# Mutating a minibinder against phospholipase D

The target is phospholipase D from Burkholderiales.

Target sequence: MNEILASLGILHERAQQTRLITPYADGLSAFEAFLASAAQPGARLRTMIYGCTLQPFFDALIASHKAGCDVRVIFDHTQAAGKAEAPQIERLMAAGLKDSEQFLIGTSPVHHQIVHLKATVICTPDGKAMVEDGSWNYSVSASQQLNDLCFTESDQLARYYEEAFDRLWDWVKANEPQYQKSITEDER

Starting binder: GKEEQYEKLRKRLKKAEDRERQINILTGMVVALYVFLGFSKEEVADKIVELMKEVGMTEEDKAKLYKRVKEHIQKPEKDLEEIIRLIKSR

Every structure and every change in binding described here is predicted, not measured.

## Round 1: A32D and K75L

Binder A32 rests against target S29, and binder K75 against target T18. If only predicted gains in binding are worth keeping, do A32D and K75L qualify?

They don't; predicted binding goes down, and the variant has no reliable pose. Aspartate may fit poorly in alanine's small space on this acidic surface, though K75L could also be responsible.

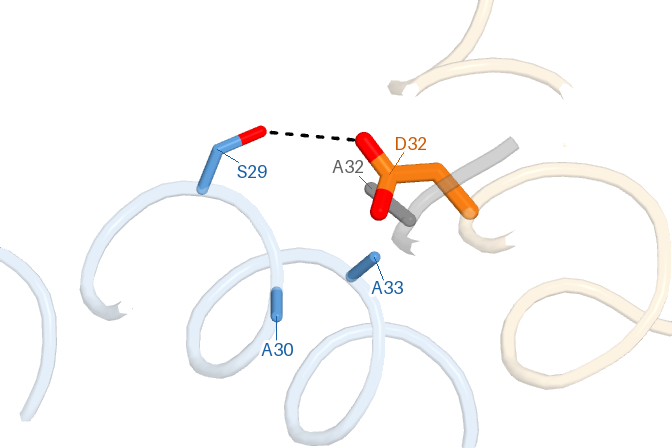
A32D beside target S29, A30 and A33, with the old side chain gray, the new one orange and target residues blue. In every panel, a dashed line is a polar contact in that particular model; some don't hold up in repeat predictions, and the text doesn't count them.

## Round 2: H72E and Q74I

Binder H72 and Q74 form backbone hydrogen bonds with target I21 and R19, respectively, and H72 also lies against target Y24. Does the H72E/Q74I variant retain less predicted affinity than the running best?

Yes, it retains less, and its placement is uncertain. Backbone bonds could survive either swap, but glutamate is probably a poorer partner for tyrosine than histidine's ring.

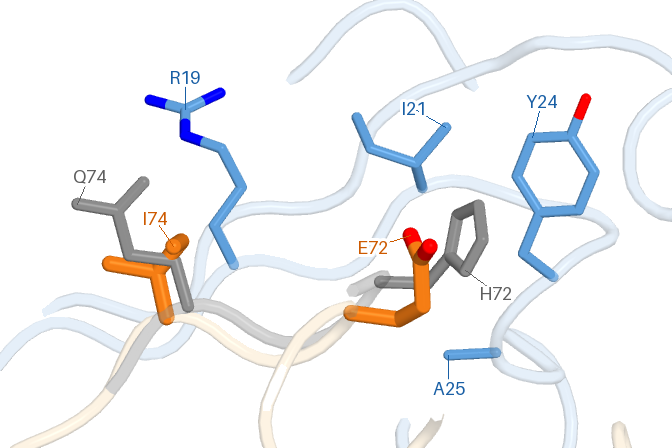
H72E and Q74I with target R19, I21, Y24 and A25.

## Round 3: R21E and H72E

Binder R21 forms a salt bridge with target D26, while binder H72 meets target I21 and Y24. Is the R21E/H72E variant predicted to be a stronger binder than the running best?

No, weaker, with no dependable pose. R21E likely turns attraction to D26 into repulsion. H72E now appears in two losing pairs, which makes it suspect without isolating it.

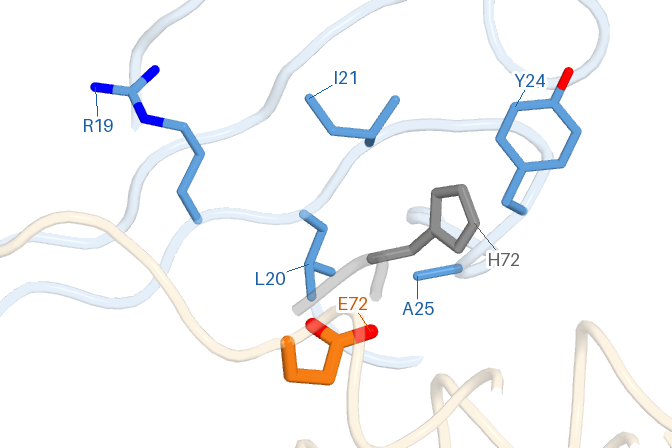
H72E laid onto the earlier design's pose, near target I21, Y24 and A25.

## Round 4: N24R and K75E

Binder N24 hydrogen-bonds to the backbones of target P23 and D26 and touches target Y24; binder K75 lies on target T18. Are N24R and K75E likely to reinforce the interaction?

No, they are predicted to undermine it, and the binding arrangement is unresolved. Arginine may be too bulky against this target loop, or the charge reversal at binder position 75 may be costly.

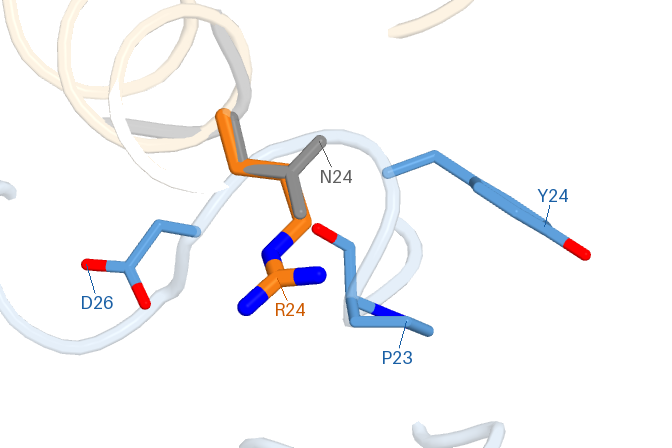
N24R laid onto the earlier design's pose, beside target P23, Y24 and D26.

## Round 5: V35L and L37N

Binder V35 grazes target T18 and K128, and binder L37 covers target A33. Do V35L and L37N qualify as a predicted improvement?

They don't; modelled binding falls, and no convincing pose emerges. Polar asparagine plausibly covers alanine's methyl group less well than leucine does.

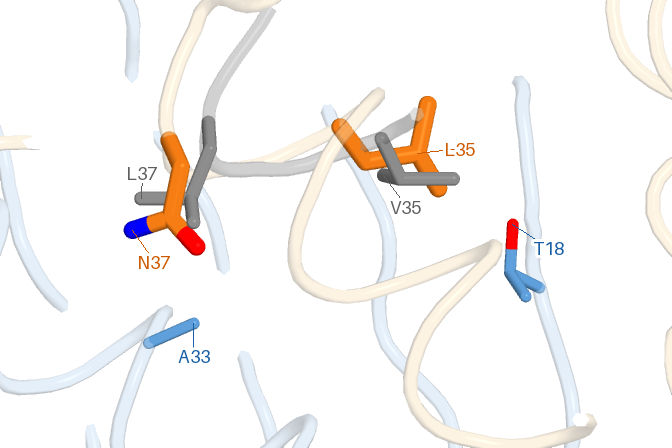
V35L and L37N with target T18 and A33.

## Round 6: V31Y and R68Q

Binder V31 nestles among target T18, L20 and A30, and binder R68 leans on target Y24. Is the V31Y/R68Q variant expected to retain less affinity than the running best?

Yes, it retains less and cannot be placed with confidence. Tyrosine may overfill valine's niche, while glutamine may offer Y24 less surface.

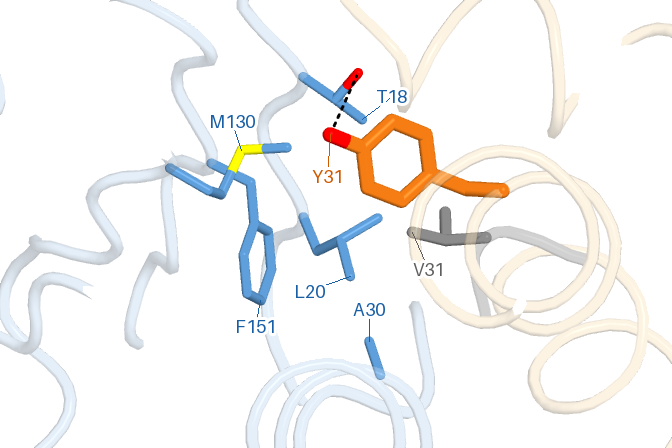
V31Y among target T18, L20, A30, M130 and F151.

## Round 7: F36N and P76D

Binder F36 contacts target A30, A33, F34, M130 and F151, whereas binder P76 only brushes target Q17. Is the F36N/P76D variant a stronger predicted binder than the running best?

Yes, much stronger, and both mutations carry forward. N36 hydrogen-bonds to the target's A30 backbone and still touches A33, F34 and F151; D76 makes no lasting contact. Binder V31 now reaches target F151 and V35 settles on target T18, while I73 loses its packing on target L20. A smaller side chain with a backbone partner may let the helix seat better, although P76D could contribute by changing the binder's loop.

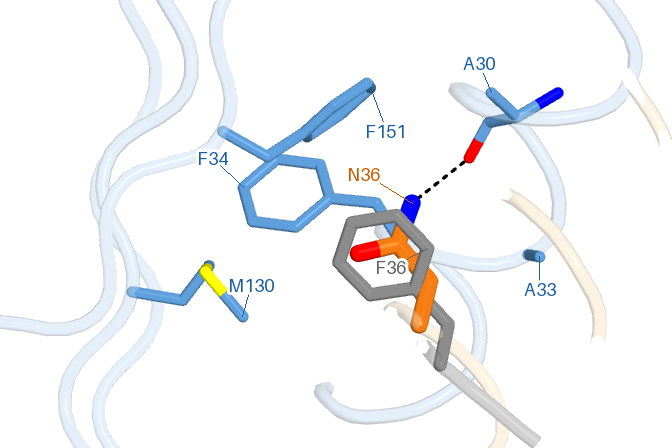
F36N among target A30, A33, F34, M130 and F151.

## Round 8: Q5M and I73V

Binder Q5 sits against target A36, and binder I73 now just skims target T18 and R19. Are Q5M and I73V likely to reinforce the interaction?

Yes, it is predicted to strengthen, and both join the running best. M5 lies along target E32 and A33, while V73 remains loosely engaged. Binder K8 gains a salt bridge with target E32 and H72 regains its backbone bond to target I21, though R68 loses a hydrogen bond to target Y24. Flexible, nonpolar methionine may suit this helix face, but the credit belongs to the pair.

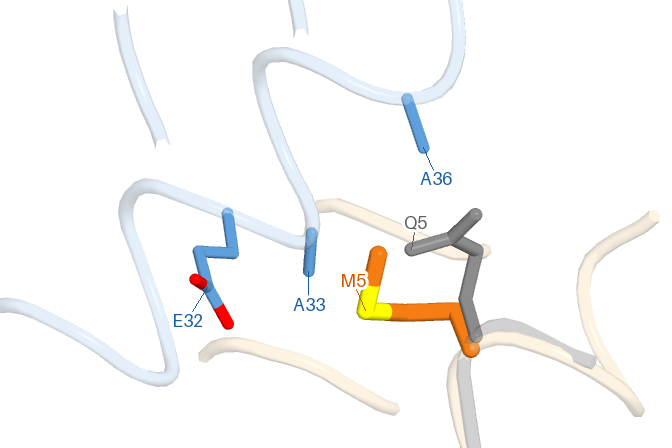
Q5M beside target E32, A33 and A36.

## Round 9: V31I and L37G

Binder V31 fits against target T18, L20, A30 and F151, and binder L37 against target A33. With room only for predicted gains, do V31I and L37G make the cut?

They don't; predicted binding drops sharply, leaving no trustworthy pose. Glycine removes the side chain covering A33 and tends to destabilize helices, and isoleucine may crowd valine's site.

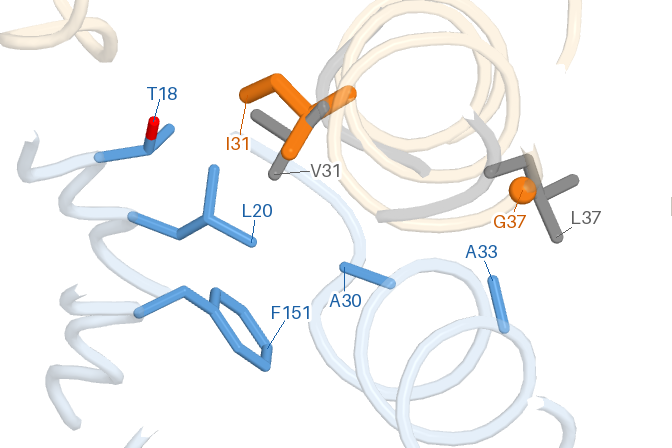
V31I and L37G with target T18, L20, A30, A33 and F151.

## Round 10: N24D and N36V

The side chains of binder N24 and N36 hydrogen-bond to the backbone at target P23 and A30, respectively. Does the N24D/N36V variant retain less predicted affinity than the running best?

Yes, far less. Both of those bonds vanish, although D24 still meets target Y24 and D26, and V36 still touches target A33 and F34. Binder positions 31 and 36 both lose target F151, and the K8 salt bridge to target E32 breaks. New contacts from binder R12 and A32 apparently fail to compensate. Valine's inability to bond to A30 through its side chain is one plausible cause.

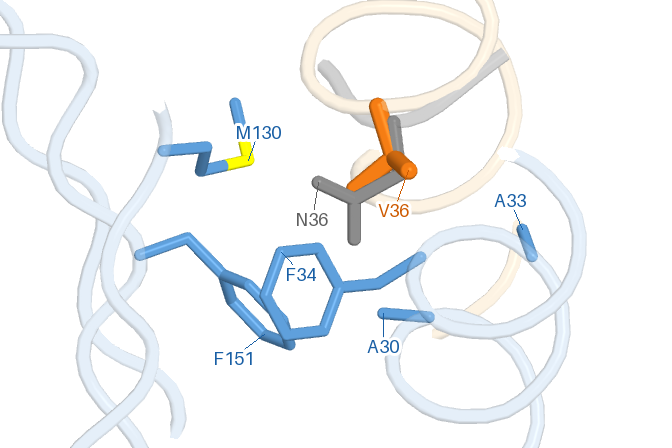
N36V among target A30, A33, F34, M130 and F151.

## Round 11: N24E and H72Y

Binder N24 lies along target P23, Y24 and D26, and binder H72 engages target I21 and Y24. Is the N24E/H72Y variant predicted to be a stronger binder than the running best?

Yes, stronger, and both mutations are kept. E24 gives up the hydrogen bond to P23 but keeps its packing and its backbone bond to D26. Y72 preserves histidine's contacts, perhaps with a better ring for target Y24. Binder R68 and K75 gain hydrogen bonds to the target's Y24 backbone and T18, respectively. The P23 bond thus seems dispensable, so its loss alone is unlikely to explain round 10.

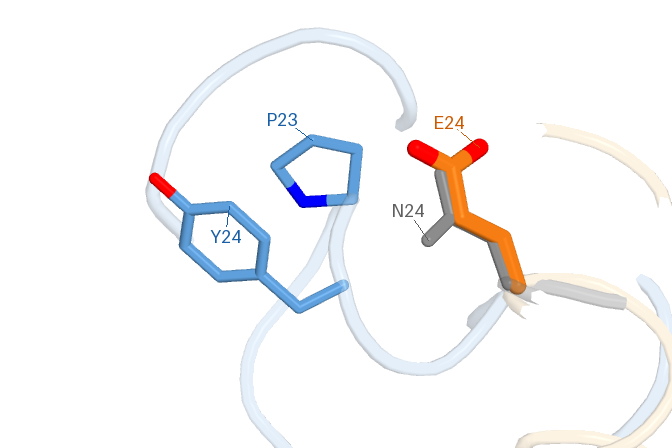
N24E beside target P23 and Y24.

## Round 12: L37V and Q74L

Binder L37 covers target A33, and binder Q74 pairs backbone to backbone with target R19. Are L37V and Q74L likely to reinforce the interaction?

No, they are predicted to undermine it. L74 keeps the backbone bond and adds packing on R19, but V37 hardly reaches A33, and binder K75 loses its hydrogen bond to target T18. Valine is probably too short here.

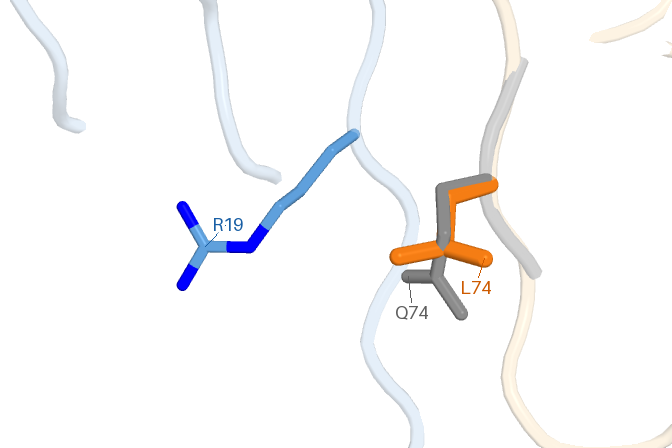
Q74L beside target R19.

## Round 13: M5L and I25Y

Binder M5 spans target E32 and A33, while binder I25 lightly touches target D26 and S29. Do M5L and I25Y earn a place by improving predicted binding?

They don't; it goes down steeply. L5 keeps only A33, and Y25 presses on D26. The salt bridge from binder R21 to D26 disappears, as does the K75 hydrogen bond to target T18. The bulky tyrosine may displace R21.

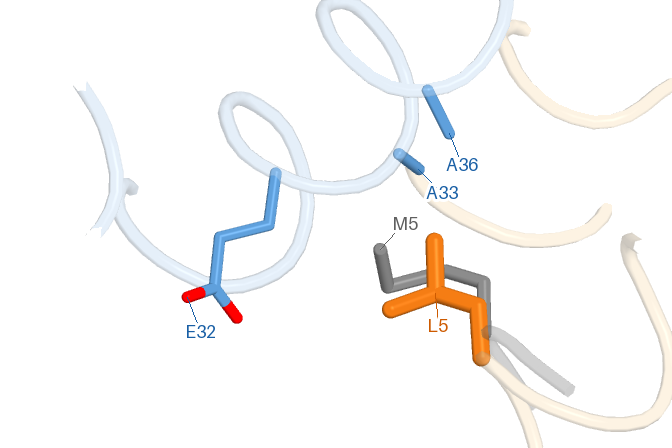
M5L beside target E32, A33 and A36.

## Round 14: L37M and Y72F

Binder L37 rests on target A33, and binder Y72 rests on target Y24 while bonding to the target's I21 backbone. Does the L37M/Y72F variant retain less modelled affinity than the running best?

Yes, it retains less. Both new side chains keep their packing partners, but F72 lacks the backbone bond to I21. Tyrosine's hydroxyl takes no part in that bond, so the contacts don't explain why it goes.

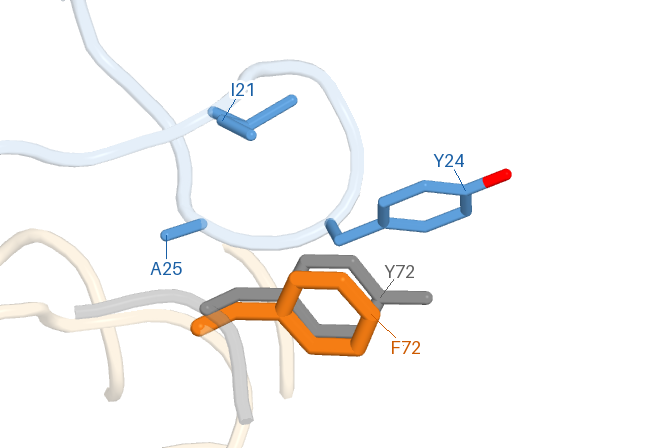
Y72F with target I21, Y24 and A25.

## Round 15: R12K and V49A

Binder R12 touches target L28, hydrogen-bonds to S29 and forms a salt bridge with E32; binder V49 has no stable target contact. Is the R12K/V49A variant a stronger predicted binder than the running best?

No, about equivalent, so neither mutation is kept. K12 holds S29, leaves L28 and moves the salt bridge to target D26, while A49 stays out of contact. Either nearby acid appears to serve as a partner.

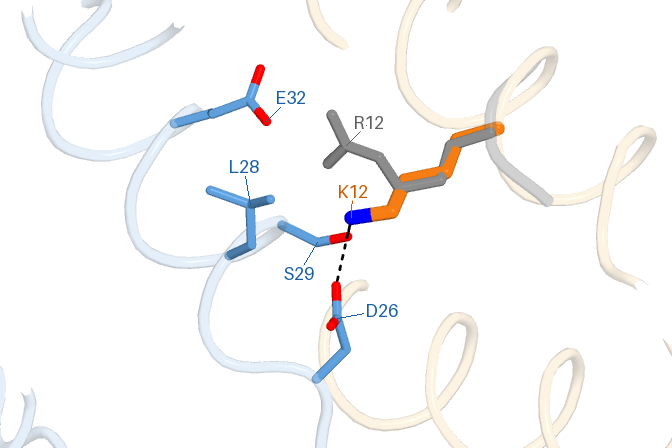
R12K among target D26, L28, S29 and E32.

## What this target wants from a binder

The best design comes from round 11 and carries Q5M, N24E, F36N, H72Y, I73V and P76D. It is predicted to bind far better than the start, with a confidently modelled interface.

Final binder: GKEEMYEKLRKRLKKAEDRERQIEILTGMVVALYVNLGFSKEEVADKIVELMKEVGMTEEDKAKLYKRVKEYVQKDEKDLEEIIRLIKSR

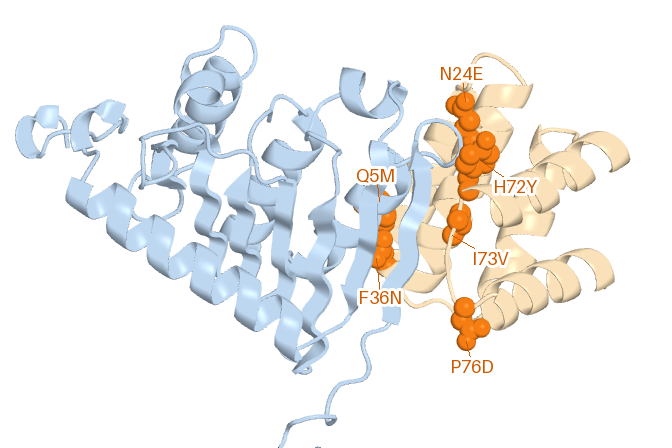
The final complex, with the target pale blue, the binder pale orange and side chains that differ from the start as orange spheres.

Because mutations come in pairs, preferences at single positions are inferences. At the center, the predictions favor compact V31 against target T18, L20, A30 and F151, and N36 bonded to the target's A30 backbone. Binder M5 and L37 provide nonpolar cover for target A33. Target D26 and E32 call for positive side chains at binder positions 8, 12 and 21, with arginine or lysine serving at 12.

Along the target's strand and loop, the predictions favor backbone pairing from binder E24, Y72 and Q74 to target D26, I21 and R19, respectively. Binder R68 and Y72 both meet target Y24, and K75 holds target T18.

They disfavor variants that add bulk at binder positions 25 or 31, put acids at 21, 32, 72 or 75, place valine at 36, or replace L37.